The target is a DUF721 domain-containing protein from Bacteria candidate phyla.

Target sequence: MDSIKDLLLAKNLDEPTEIAALKSFCLDKYKFEAKIKITNDSITLFVPSGILATELRMQQKTITSRCQLTKKLHVRIG

Starting antibody Fv, numbered sequentially along each chain: VH: QVQLLESGGGLVQPGRSLRLSCAASGFTISSNAMHWVRQPPGKGLEWVSGSLVLSDDGVYADSVKGRFTISRDSAKNSLHLQMNSLRVEDTALYYCAKVGDVITRRGSFHLLFDIWGQGTMVTVSS VL: AIRMTQSPSSLSASVGDRVTITCRASQSIDKYLNWYQQKPGKAPNLLIYAASSLQSGVPSRFSGSGSGTDFTLTISSLQPEDFATYYCQQEEEFPLTFGGGTKVEIK

All structures and binding effects here are computed predictions, not experimental measurements.

Problem: How does a mutant with heavy Ile103 to Leu, Gly107 to Leu and Leu111 to Phe (CDR-H3), plus light Phe94 to Tyr (CDR-L3), compare with the start?

Solution: It ranks worse, so the start remains the working design. Heavy 103 and 107 lose touch with target Ile77, and heavy 111 trades target Arg57 for Met58. Light Tyr94 hydrogen-bonds to target Glu55 but also leaves Arg57. The pose shifts, perhaps to accommodate the bulkier side chains.

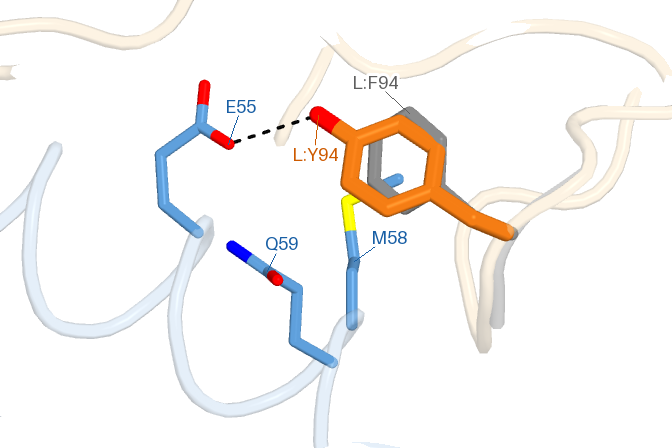
Light Phe94 to Tyr, with old side chain gray, new orange and target Glu55, Met58 and Gln59 blue, the old binder overlaid on the new pose. Dashes in these pictures mark polar contacts in a single prediction; the discussion ignores those that don't recur across predictions.

Problem: What follows from heavy His35 to Trp (CDR-H1), Ser51 to Asp and Leu54 to Ile (CDR-H2), and Leu111 to Pro?

Solution: The mutant ranks far lower, with no reliable pose. Previously, heavy His35 rested on target Met58, Leu54 on target Tyr30, Ile51, Leu52 and Glu55, and Leu111 on target Thr54 and Arg57. Reshaping these together may spoil the fit.

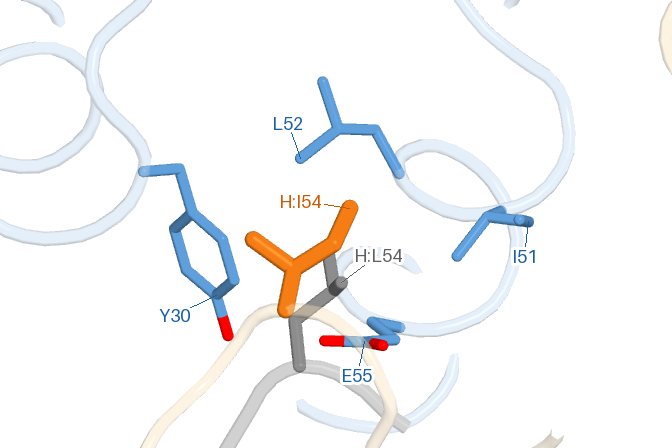
Heavy Leu54 to Ile beside target Tyr30, Ile51, Leu52 and Glu55.

Problem: What about heavy His35 to Glu, Leu52 to Tyr (CDR-H2) and Phe109 to Asn (CDR-H3), with light Glu91 to Trp (CDR-L3)?

Solution: Predicted binding is greatly reduced, and the placement is again uncertain. Tryptophan cannot replace light Glu91's salt bridge to target Arg57. Polar asparagine probably suits target Gly50, Ala53 and Ile77 less than heavy Phe109 did, though no edit is isolated.

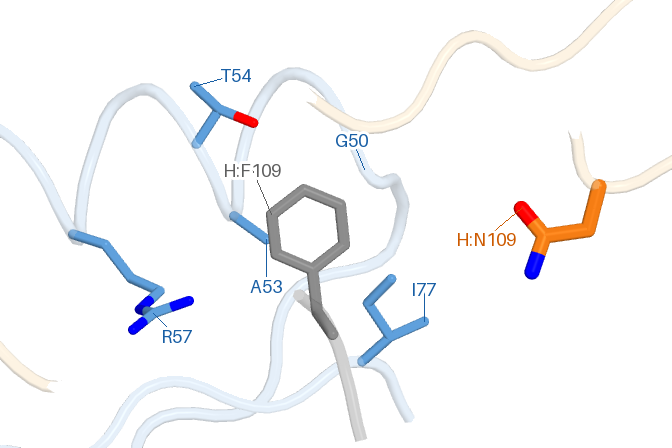
Heavy Phe109 to Asn, overlaid on the earlier pose, with target Gly50, Ala53, Thr54, Arg57 and Ile77.

Problem: How do heavy Leu52 to Val, Ser55 to Arg (CDR-H2) and Leu111 to Thr fare with light Glu92 to Arg (CDR-L3)?

Solution: They come out behind in the prediction. The shorter heavy Val52 no longer reaches target Met58 or Gln59, and heavy Thr111 exchanges packing for a hydrogen bond to target Arg57. Heavy Arg55 bonds to target Tyr30 but approaches the like-charged Lys29. Reversing the charge at light 92 removes its salt bridge to target Lys72.

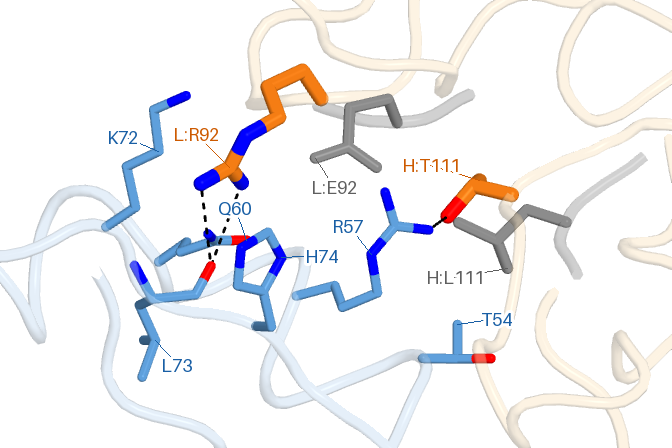
Light Glu92 to Arg and heavy Leu111 to Thr near target Thr54, Arg57 and Lys72.

Problem: What happens with heavy Thr28 to Ser (CDR-H1) and light Glu92 to Asp?

Solution: This mutant ranks higher and becomes the working design. Heavy 28 makes no stable target contact either way. Light Asp92 keeps the salt bridge to target Lys72, while its backbone bond to Arg57 disappears. A shorter acid evidently suffices, but the contacts do not explain the gain.

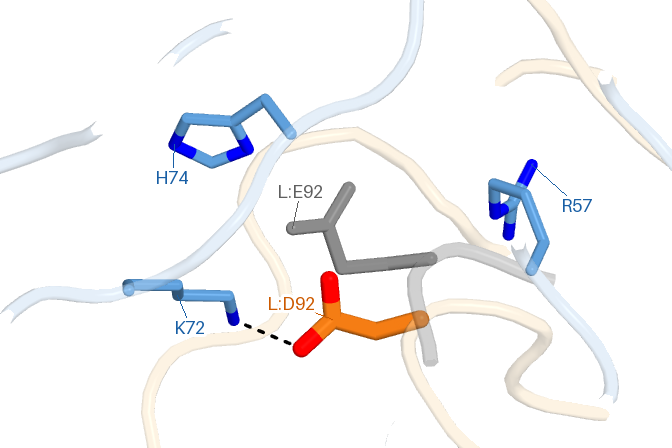
Light Glu92 to Asp beside target Arg57, Lys72 and His74.

Problem: How does the working design respond to heavy Leu111 to Gln and light Phe94 to Met?

Solution: Computed binding goes down. Polar heavy Gln111 only grazes the target where leucine lay against Thr54 and Arg57. Light Met94 retains target Met58 but loses the packing on Arg57 and a backbone bond to Lys61. Thinner nonpolar packing is a plausible cause.

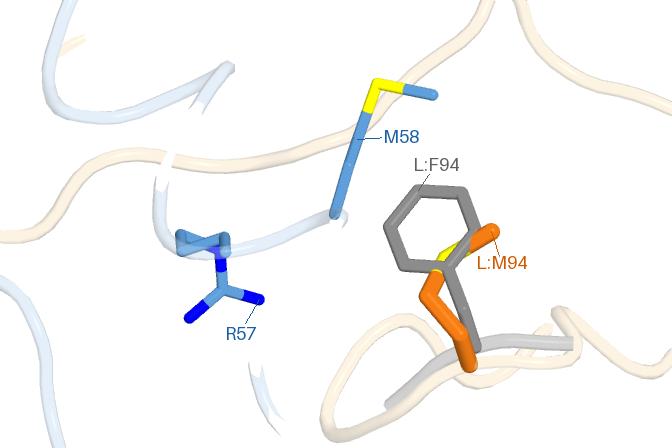
Light Phe94 to Met beside target Arg57 and Met58.

Problem: What results from heavy His35 to Thr, Ser108 to Asp (CDR-H3) and Leu111 to Arg, with light Tyr32 to Pro (CDR-L1)?

Solution: The mutant ranks much worse. Heavy Thr35 loses target Met58, light Pro32 loses tyrosine's faint contacts, and heavy Arg111 puts positive charge beside target Arg57, a likely repulsion. New salt bridges, including heavy Asp108 to target Arg76, do not compensate.

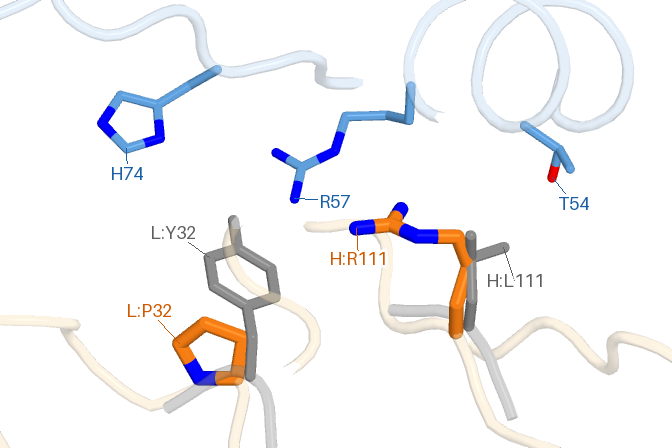
Heavy Leu111 to Arg and light Tyr32 to Pro near target Thr54, Arg57 and His74.

Problem: What does heavy Asp101 to Ser (CDR-H3) do alone?

Solution: Predicted binding is essentially unchanged, and the edit is not kept. Aspartate only brushed target Gly50 and Thr54, so its loss probably costs little. Heavy Ser55 also drops its side-chain bond to target Glu55.

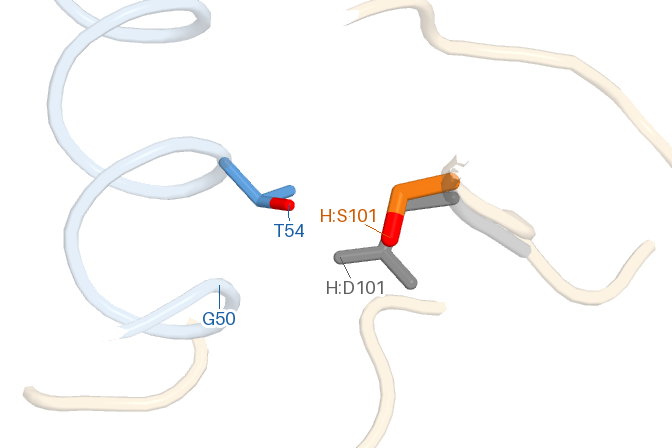
Heavy Asp101 to Ser near target Gly50 and Thr54.

Problem: And heavy Ser55 to Asn alone?

Solution: It ranks lower. Serine bonded to target Glu55 through both backbone and hydroxyl, whereas asparagine merely skims Tyr30 and Glu55. Since the hydroxyl bond just proved dispensable, the backbone bond may matter more.

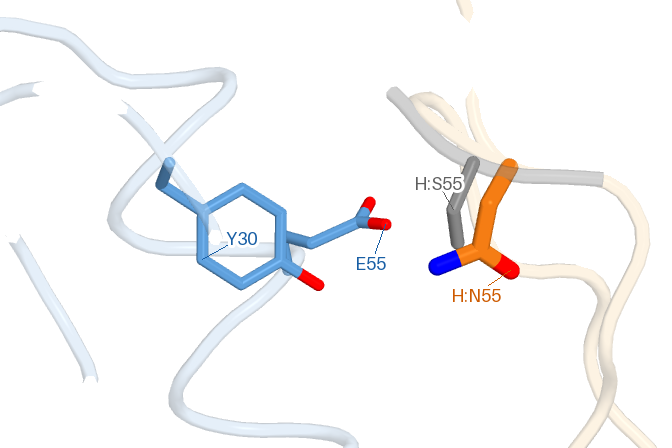
Heavy Ser55 to Asn beside target Tyr30 and Glu55.

Problem: How do heavy Ser51 to Val and Leu111 to Asn compare with the working design?

Solution: They fall far behind in the prediction. Heavy Asn111 leaves target Thr54 and Arg57 for Met58, and heavy 51 loses its slight touch on Met58. The pose moves, taking heavy His35 and Val59 off Met58 too. Leucine's nonpolar shape may help seat the antibody.

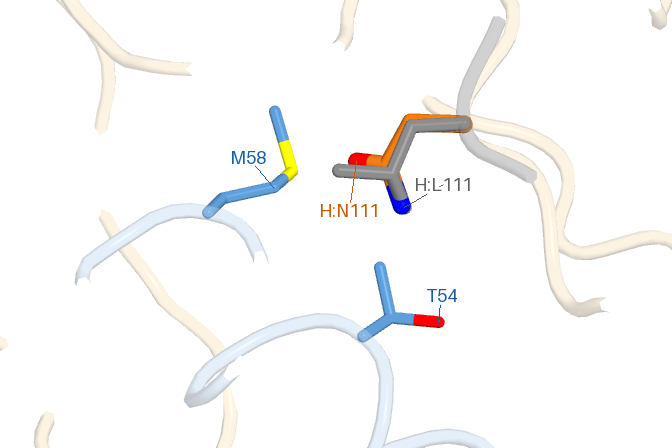
Heavy Leu111 to Asn with target Thr54 and Met58, the old binder overlaid on the new pose.

Problem: What is the effect of heavy Phe109 to Ile?

Solution: Predicted binding is improved, making this the working design. Isoleucine keeps the packing on target Gly50 and Ala53 and the backbone bond to Arg57, while giving up packing on Arg57 and Ile77. Heavy Gly107 gains a backbone-to-backbone bond with target Ile77, and heavy Asp57 a salt bridge to target Lys29. The smaller hydrophobic side chain may let the loop settle better.

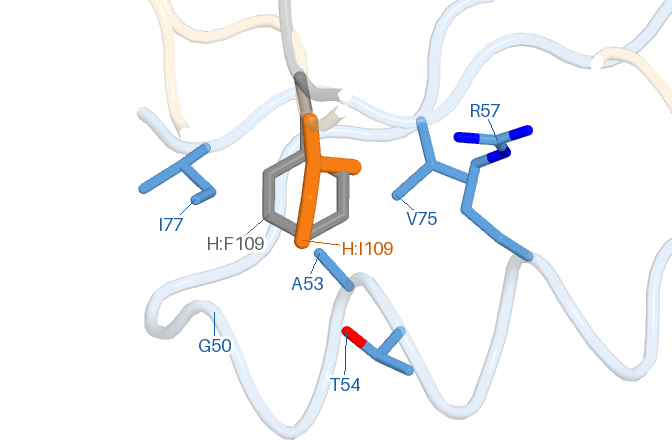
Heavy Phe109 to Ile among target Gly50, Ala53, Arg57 and Ile77.

Problem: Where do heavy Gly50 to Ser (CDR-H2), Leu54 to Phe and Asp101 to Arg rank when combined with light Tyr32 to Leu?

Solution: They rank worse. Heavy Phe54 preserves leucine's contacts, and heavy Arg101 adds hydrogen bonds to target Gly50 and Thr54. However, light 32 loosens on target Arg57, and heavy His35 and Val59 lose target Met58, which may outweigh those additions.

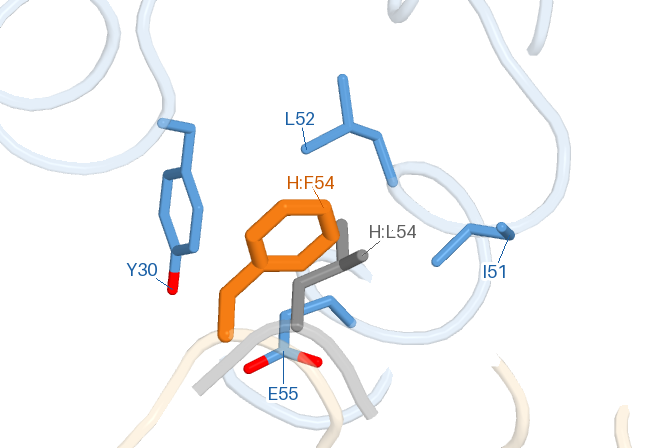
Heavy Leu54 to Phe beside target Tyr30, Ile51, Leu52 and Glu55.

Problem: What comes of heavy Ser55 to Arg together with Val99 to Leu, Ser108 to Asn and Phe113 to Leu in heavy CDR-H3?

Solution: Computed binding goes up, and all these edits enter the working design. Heavy Arg55 keeps the backbone bond to target Glu55, lies against Tyr30 and hydrogen-bonds to Gln59. It also nears the positive target Lys29, whose salt bridge with heavy Asp57 is lost. Heavy Asn108 turns a glancing contact with target Arg76 into a hydrogen bond, while heavy Leu99 scarcely reaches the target and Leu113 makes no stable contact. Arg55 appeared in a lower-ranked mutant too, so credit belongs to the combination.

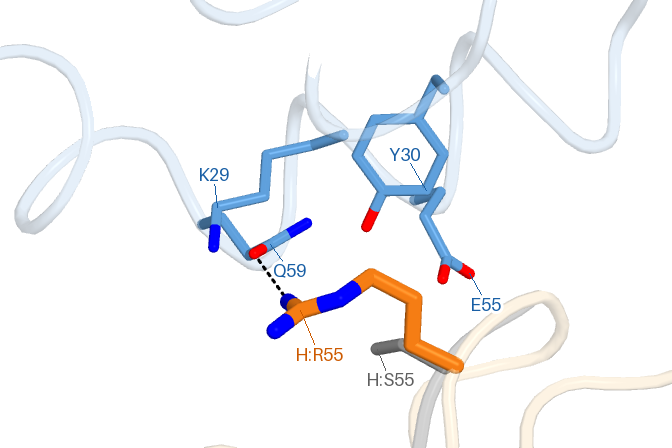
Heavy Ser55 to Arg beside target Lys29, Tyr30, Glu55 and Gln59.

Problem: How do heavy Ala33 to Ser (CDR-H1) and Ile103 to Val fare?

Solution: The mutant ranks about level, so the working design stands. Heavy 33 still grazes target Thr54 and Met58, and heavy Val103 still rests on target Ile77, suggesting that either branched side chain fits.

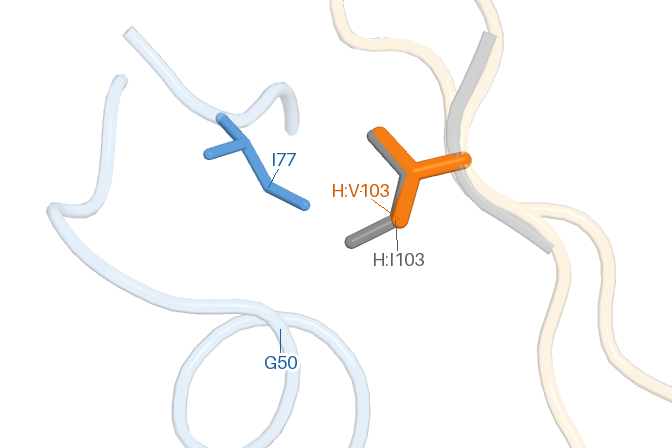
Heavy Ile103 to Val near target Gly50 and Ile77.

Problem: What follows from heavy Ala33 to Asp, Gly50 to Leu and Ile109 to Val, with light Tyr32 to Arg?

Solution: Predicted binding is sharply reduced. Heavy Val109 packs on target Arg76 and Ile77, losing Gly50, Ala53 and the backbone bond to Arg57. Light Arg32 brings like charge near target Arg57. Heavy 33 and 50 remain marginal contacts, while heavy His35 loses target Met58. Lost packing and repulsion may both contribute.

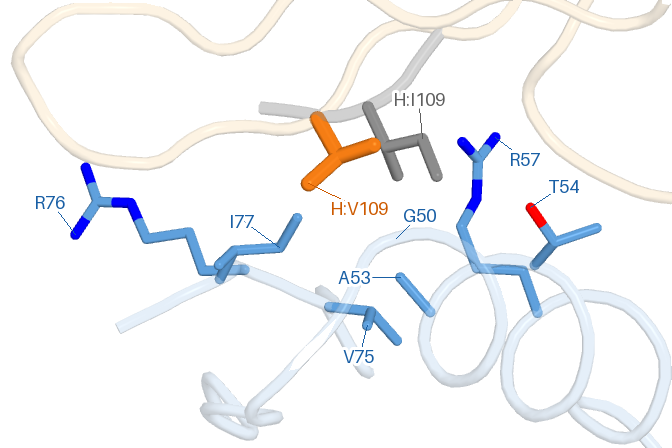
Heavy Ile109 to Val near target Gly50, Ala53, Arg57, Arg76 and Ile77.

The best design carries heavy Thr28 to Ser, Ser55 to Arg, Val99 to Leu, Ser108 to Asn, Phe109 to Ile and Phe113 to Leu, plus light Glu92 to Asp. It ranks far higher than the start, with a confidently predicted interface.

Final sequence: VH: QVQLLESGGGLVQPGRSLRLSCAASGFSISSNAMHWVRQPPGKGLEWVSGSLVLRDDGVYADSVKGRFTISRDSAKNSLHLQMNSLRVEDTALYYCAKLGDVITRRGNIHLLLDIWGQGTMVTVSS VL: AIRMTQSPSSLSASVGDRVTITCRASQSIDKYLNWYQQKPGKAPNLLIYAASSLQSGVPSRFSGSGSGTDFTLTISSLQPEDFATYYCQQEDEFPLTFGGGTKVEIK

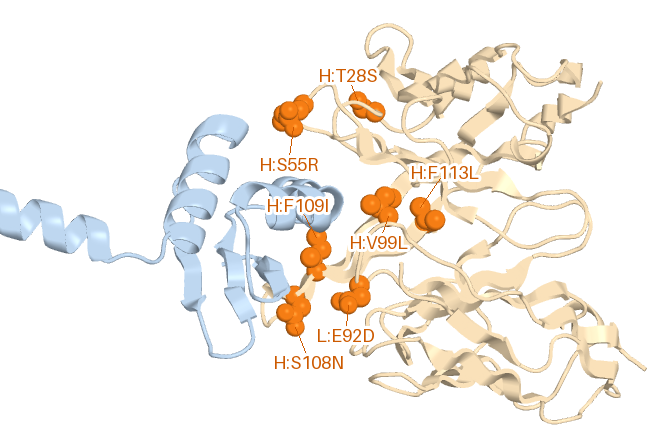
The final complex, target pale blue and binder pale orange, with side chains that differ from the start as orange spheres.

The predictions favor close, largely nonpolar packing along the target helix from Gly50 to Gln59. Heavy Leu52 and Leu54 cover the Glu55 region, heavy His35, heavy Val59 and light Phe94 meet Met58, and heavy Leu111 covers Thr54 and Arg57. Every mutant replacing Leu111 ranks lower, though none changes it alone. Isoleucine is preferred to phenylalanine at heavy 109, and isoleucine or valine suits heavy 103 against target Ile77.

The favored polar contacts are backbone bonds from heavy 53 to 55 to target Glu55, and acids at light 91 and 92 facing target Arg57 and Lys72. Heavy Arg55 and Asn108 are supported only within their combination. The predictions argue against asparagine at heavy 55 and, less directly, against positive charge near target Arg57 or Lys72 and edits that uncover Met58.